# Reshaping a minibinder against a bacterial sigma factor

The target is a sigma-70 family RNA polymerase sigma factor from Microbacteriaceae, one of the proteins that direct bacterial RNA polymerase to promoters. The site lies on helices in the N-terminal part of the sequence shown and mixes hydrophobic residues with charged ones.

Target sequence: MTAEAAAVPAVRHVSVATALNVPNFVEREAPALLDYFGRRVPAEDAADLLGETLVVVWRRVSVIPNDETRARMWLYGVARKVLSGHRRSTKRQTALAEKLRLELSVQPVHEATEFDRVREQIAQLPEIDREIIGLVYWEGFSLTEVAGILGMRPATVRSRHARARATLRLALGT

Starting design, a 76-residue minibinder: MEEEIREFKKQFKTFRREKLAEVKAYMRELEERGPDPDDPERADEEAREIYREFLRKLLKFLIEIFEELMALKLKR

The two are predicted to dock like this:
């Protein structure tokens, strides 16, 4: 908001445009972030990764952008780094961990067939393409924001997104 | 600073372990009970609710101890 406010002289929110309230921001964002991790690791690991992310938020609170959109981008940048560090420990999966992961990912039963087809086709994409698709559709980022989160050129993200969508369209037949 | 983080992680790991043990006990009980012929979806519905409640408890606890951690950082 601060960087965006500099481009637009809007002071109508003196009491609203103050510094980001980090505890409130975390409370608003934590559920979605838990879901982000849950799509990638077992549920108990997802909660651990959320906790690790919150430690980084606490350590780095002074560098969090005041603009909520940029703060959210920063947050997912941290989440991705935390997830990368976790990958070295993914061999801890057990039957219970697999069951918890499946239960947390399940949509309502009568809707599950359509979403299962989409999830299956997304899982077959290259990992970076899966991440681009997910950040757009699950987390709601624009392609420019995804490029910032991933440290990729916007043109590359746009190109990969278009190809991934085309692949999914052909695979799903609709 | 590192001490507060270490305590934060320890508190969360202890809480998660306790709640996961409760979930495991409930899941084992559901599996041993088997399906209810009058309501074959009931066990799946119970399992989903148990897992959702587990996650709600973890999320609430994380937010609460994070808020305590932030209060310490703001210095009195």
């Amino acid at each position: 908001m601060t960087a965006e406010a500099a481009a637009v002289p809007a002071v109508r929110h003196v009491s609203v445009a103050t510094a980001l309230n980090v505890p409130n921001f975390v409370e608003r964002e934590a559920p979605a972030l838990l879901d982000y991790f849950g799509r990638r690791v077992p549920a108990e690991d997802a909660a651990d990764l959320l906790g690790e992310t919150l430690v980084v938020v606490w350590r780095r609170v002074s560098v969090i952008p005041n603009d909520e959109t940029r703060a959210r981008m920063w947050l997912y940048g941290v989440a991705r780094k935390v997830l990368s560090g976790h990958r070295r420990s993914t061999k801890r999966q057990t039957a219970l961990a697999e069951k918890l992961r499946l239960e947390l990912s399940v949509q309502p039963v009568h809707e599950a067939t359509e979403f299962d087809r989409v999830r299956e086709q997304i899982a077959q994409l290259p990992e970076i393409d899966r991440e681009i698709i997910g950040l757009v559709y699950w987390e709601g980022f624009s392609l420019t924001e995804v490029a910032g989160i991933l440290g990729m050129r916007p043109a590359t993200v746009r190109s990969r997104h278009a190809r991934a969508r085309a692949t999914l369209r052909l695979a799903l037949g609709t | 600073m590192e001490e507060e983080i270490r305590e934060f992680k320890k508190q969360f790991k202890t809480f998660r372990r306790e709640k996961l043990a409760e979930v495991k006990a409930y899941m084992r009980e559901l599996e041993e009970r088997g399906p209810d012929p009058d309501d074959p979806e009931r066990a799946d519905e119970e399992a989903r609710e148990i897992y959702r409640e587990f996650l709600r408890k973890l999320l609430k606890f994380l937010i609460e101890i994070f808020e305590e951690l932030m209060a310490l950082k703001l210095k009195r």

Nothing here has been measured at the bench: all structures and effects on binding are computational predictions.

The binder presents two helices. Helix 1 runs along target residues from E44 to R59, while helix 2 shares part of that surface and extends over the stretch from V22 to L34. Each trial makes one or more substitutions in the baseline, meaning the best design so far.

## The surface around target A30 and P31

Trial 1 combines E2G, F12M, L59F and K73R, and it underperforms the baseline in silico by a wide margin. Beforehand, binder E2 grazes target R59, F12 rests on target A47 and D48, and L59 covers target A30 and P31. Binder K73 lies against target W58 and V61 and hydrogen bonds to the W58 backbone. The variant cannot be placed reliably on the target, and this trial alone cannot separate the four substitutions.

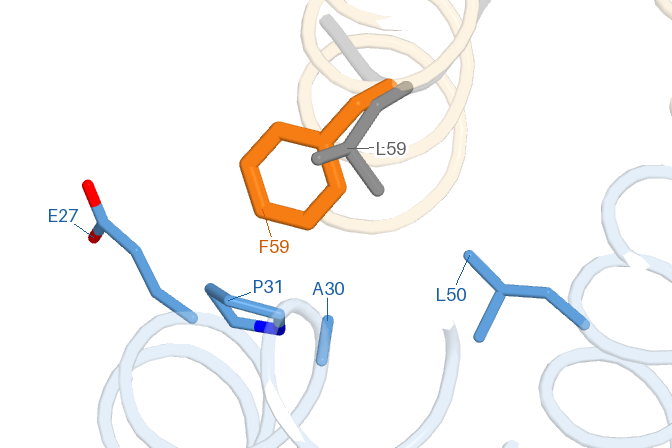
Binder L59F near target E27, A30, P31 and L50, with the old side chain in gray, the new one in orange and target residues in blue. Here and below, any dashes link polar atoms that lie close in one sampled model; the discussion ignores those that don't recur across predictions.

Trial 2 makes L59F alone and also underperforms heavily in silico. The leucine's fit against target A30 and P31 gives way to an uncertain binding arrangement, so this substitution is enough for a large loss. Alanine and proline have no flexible side chains to move aside, and a broad, rigid phenyl ring probably fits poorly against them. Whether the other substitutions of trial 1 are tolerated remains unknown.

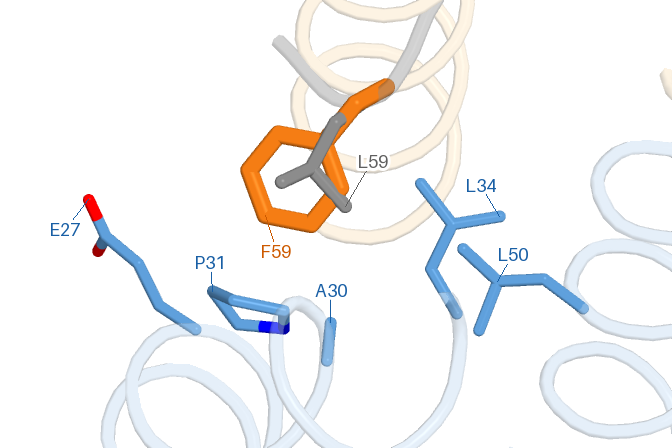
Binder L59F with target E27, A30, P31, L34 and L50.

## Around target W58

In trial 3, I5F, L62A, L69F and K73P together underperform severely in silico. In the baseline, binder I5 meets target V55, W58 and R59, while binder L69 and K73 both lean on W58 and hydrogen bond with it. Binder L62 covers target L50 and G51. No dependable pose emerges for the variant. The two rings may crowd the tryptophan, alanine may leave a cavity, and proline may disturb the helix, but none of these effects is isolated.

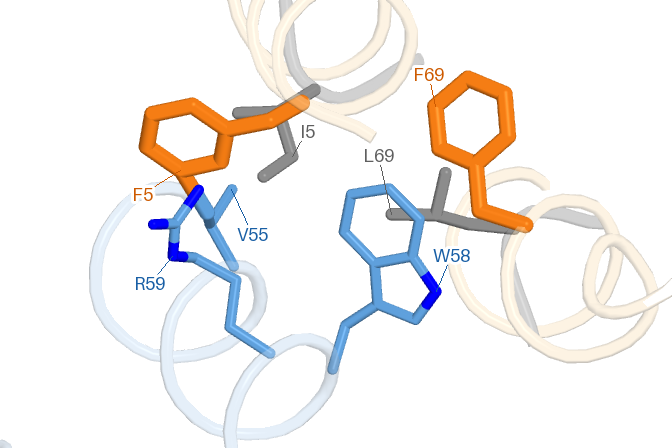
Binder I5F and L69F beside target V55, W58 and R59.

## The edge near target L104

Trial 4 introduces Y51F, which underperforms in silico. Binder Y51 only brushes target L104, yet removing its hydroxyl leaves the modelled complex uncertain. That faint contact does not explain the loss.

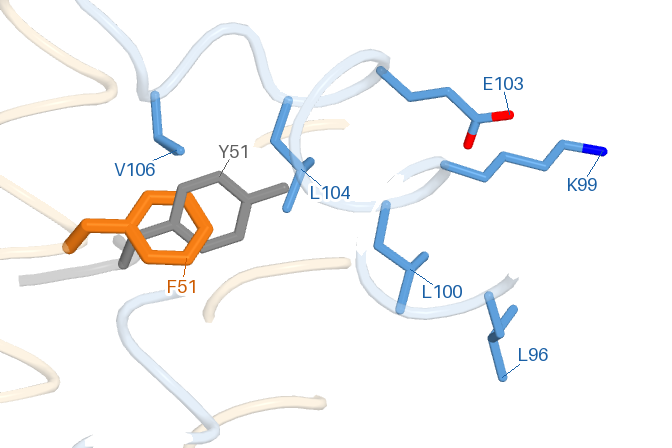
Binder Y51F with target L96, K99, L100, E103, L104 and V106.

With M27Y, trial 5 roughly matches the baseline in silico. Binder M27 has no consistent partner on the target, and the tyrosine only skims target E103 and L104. Such a glancing contact probably buries too little surface to matter, and the starting design remains the baseline.

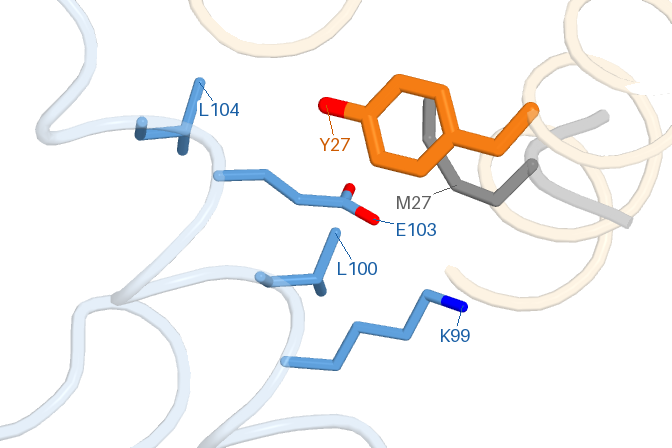
Binder M27Y near target K99, L100, E103 and L104.

## Helix 1 against target V55 and W58

Trial 6 makes I5V, which outperforms the baseline in silico and is carried forward. Isoleucine contacts target V55, W58 and R59; valine, one carbon smaller, keeps V55 and W58. Elsewhere, binder L20 loses its contact with target E44, and binder L55 its contact with target L34.

These losses do not by themselves explain a gain. One possibility is that the smaller side chain lets the helices settle more comfortably while still covering the hydrophobic patch. A design can improve without touching more of the target.

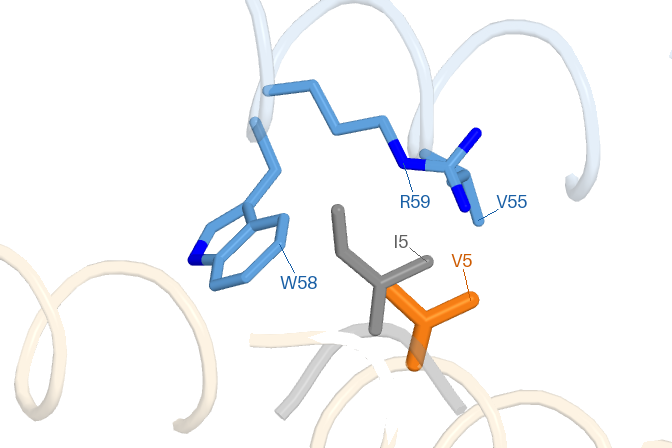
Binder I5V against target V55, W58 and R59.

## Along helix 2

Trial 7 applies Y51F to the new baseline, and again it underperforms in silico. Binder Y51 now rests on target A43 and L104. Phenylalanine retains only A43, while binder R48 picks up a contact with target E103. Losses in two backgrounds suggest that the hydroxyl is useful, perhaps because it suits a partly exposed position, although no hydrogen bond to the target is seen.

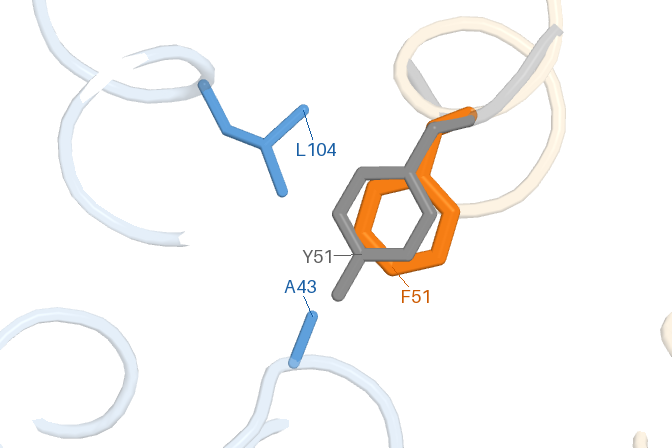
Binder Y51F with target A43 and L104, the old binder superimposed on the new pose.

D44H, in trial 8, performs about level with the baseline in silico and is not kept. Binder D44 has a marginal contact with target Q107, whereas histidine finds no lasting partner. Binder Y51 also loses target L104 without evident cost, which argues against that contact alone explaining the preference for tyrosine.

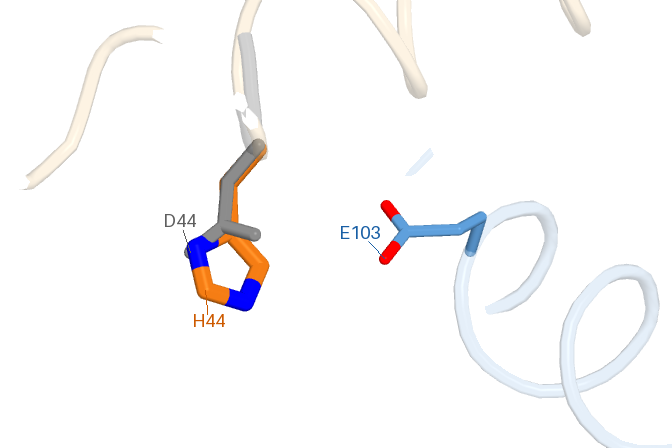
Binder D44H with target E103, the old binder overlaid on the new pose.

Trial 9 brings together A47Y, R48S, F66L and L69M, and the variant greatly underperforms in silico. Binder A47 and R48 have little or no contact with the target beforehand. By contrast, binder F66 nestles among target V26, L54, V57 and W58, and binder L69 also meets W58. The variant has no trustworthy pose. Leucine may fail to fill the hollow occupied by the phenyl ring, though any of the other substitutions could contribute.

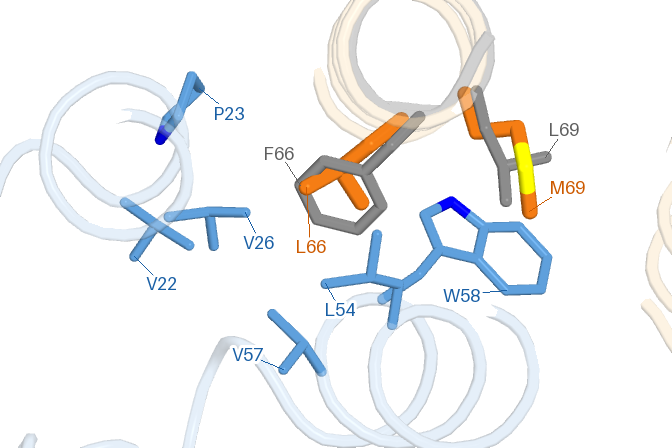
Binder F66L and L69M among target V22, P23, V26, L54, V57 and W58.

Trial 10 tests L59M, which outperforms in silico and joins I5V in the baseline. Leucine at this stage touches target A30, P31 and L34. Methionine keeps these and also reaches target L50, while binder Y51 loses its contacts with target A43 and L104.

Compare this with L59F. All three side chains are hydrophobic, so shape is the likely distinction: unbranched, flexible methionine can thread toward L50 through a space that seems to suit a rigid ring poorly.

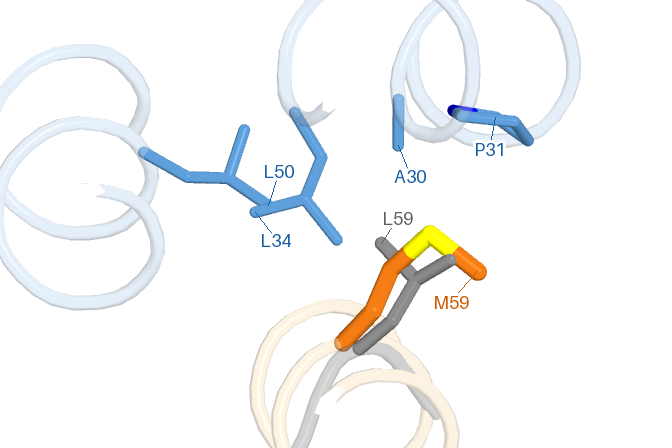
Binder L59M against target A30, P31, L34 and L50.

## The binder's N-terminus and the central face

In trial 11, the pair M1D and F54Y outperforms the baseline in silico, and both are retained. Binder M1 lies on target W58, which the aspartate only grazes. Neither phenylalanine nor tyrosine at binder position 54 makes a persistent target contact, so the contacts leave the gain unexplained. Aspartate can stabilize the start of a helix, and tyrosine tolerates solvent better than phenylalanine, but neither substitution can be credited separately.

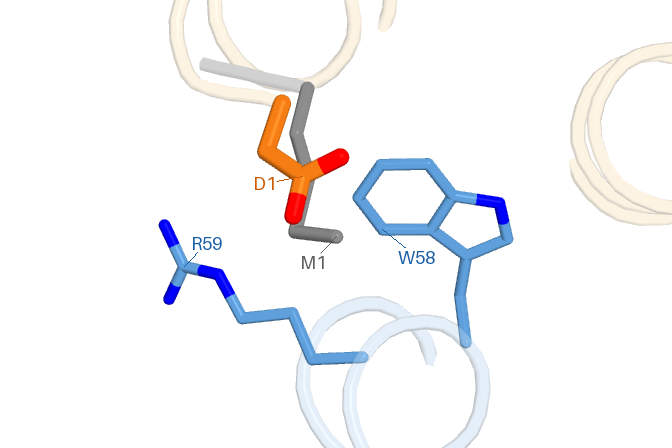
Binder M1D beside target W58 and R59.

Trial 12 combines D1N, F8L, R16L and L55I, and underperforms sharply in silico. In the baseline, binder D1 is at the fringe of target W58, F8 covers target G51 and V55, R16 forms a salt bridge with target D48, and L55 meets target A43. The variant's placement is unresolved. Leucine at 16 cannot supply the salt bridge, and leucine at 8 may cover the glycine less well than a flat ring. Either could contribute to the loss.

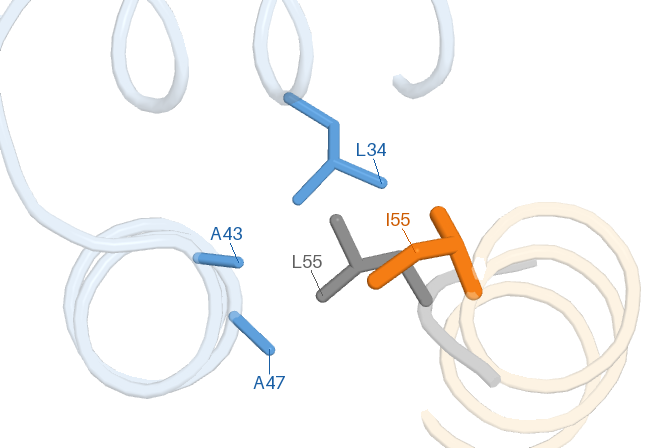
Binder L55I with target L34, A43 and A47, the variant superimposed on the earlier design's pose.

## The target's acidic residues and their neighbors

Trial 13 makes K9R and comes out about even with the baseline in silico, so lysine stays. Both side chains form a salt bridge with target E52, but arginine also approaches the positively charged target R59. Any advantage from its broader charged group may be offset by that repulsion.

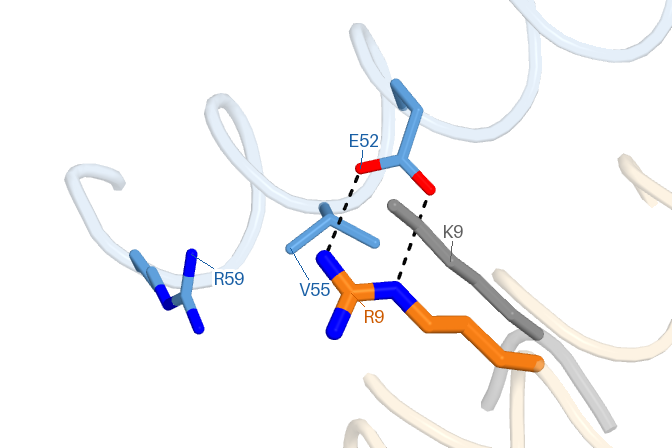
Binder K9R near target E52, V55 and R59.

R16N, L62K, I63R and L69W make up trial 14, which underperforms in silico by a large margin. Beforehand, binder R16 pairs with target D48, L62 covers target L50 and G51, I63 lies against target E27 and A30, and L69 flanks target W58. No reliable complex is predicted afterward. Although an arginine near E27 might look attractive, placing charges in a hydrophobic face is usually costly. Losing the charge at 16 or adding bulk at 69 could also be responsible.

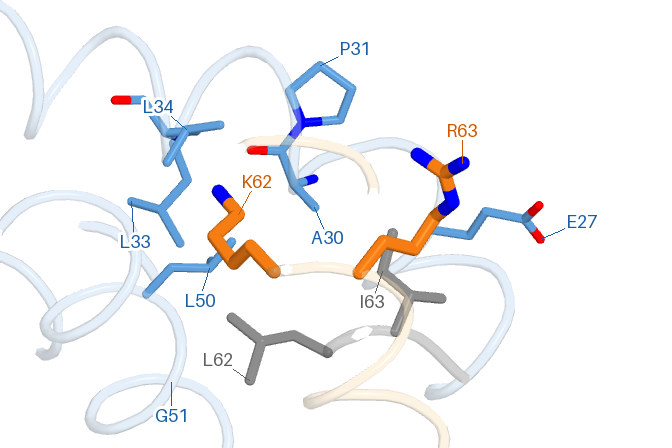
Binder L62K and I63R with target E27, A30, P31, L34, L50 and G51, the variant overlaid on the earlier design's pose.

Trial 15 combines E4M, K9R, R16K and L20M; it outperforms the baseline in silico, and all four are kept. Binder position 4 contacts target W58 before and after, with methionine offering the ring a more hydrophobic partner. Binder K16 preserves the salt bridge to target D48 and adds a hydrogen bond to the backbone of target E44. Binder R9 again pairs with target E52 close to R59, and position 20 makes no stable contact in either form.

Because K9R alone changes little, the gain probably involves the other substitutions. E4M and R16K are plausible contributors, but neither is tested alone.

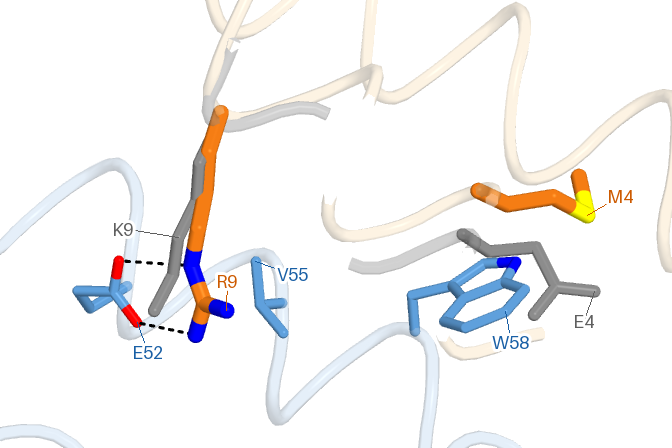
Binder K9R and E4M with target E52, V55 and W58.

## The whole interface

The best design comes from trial 15 and far outperforms the starting design in silico, with a confidently predicted interface. It carries M1D, E4M, I5V, K9R, R16K, L20M, F54Y and L59M.

Final sequence: DEEMVREFRKQFKTFKREKMAEVKAYMRELEERGPDPDDPERADEEAREIYREYLRKLMKFLIEIFEELMALKLKR

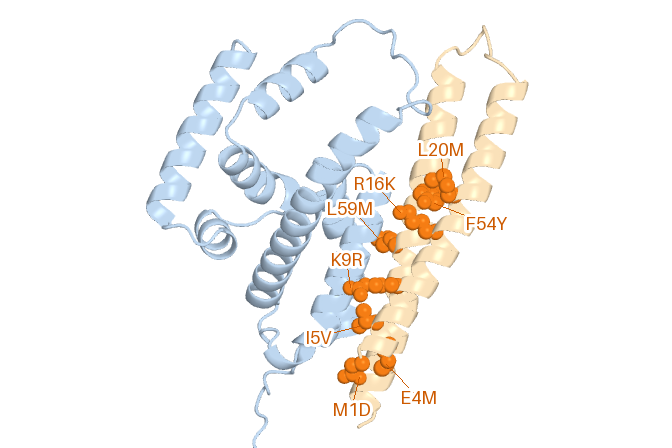
The whole final complex, with the target in pale blue, the binder in pale orange and side chains that differ from the start as orange spheres.

The predictions favor a hydrophobic binder face closely fitted to the target's helices. On helix 2, F66 fills the hollow formed by target V22, V26, L54, V57 and W58, supported by binder L58, L62, I63, L69 and M70. On helix 1, F8 and F12 lie over the small target residues G51 and A47. The clearest preferences come from single substitutions in the binder: compact valine at 5, flexible methionine at 59, and tyrosine over phenylalanine at 51.

Around this face, the favored design pairs opposite charges. Binder position 9 offers lysine or arginine to target E52, binder K16 meets target D48, and binder E2 meets target R59. Binder M4 and K73 help enclose target W58.

The predictions argue against phenylalanine at binder position 59, and show no benefit from the peripheral substitutions tried at 27 and 44. More tentatively, since the evidence comes from combined substitutions, they disfavor shrinking binder F8, L62 or F66, putting charges at 62 and 63, removing the positive charge at 16, and crowding target W58 with aromatic side chains.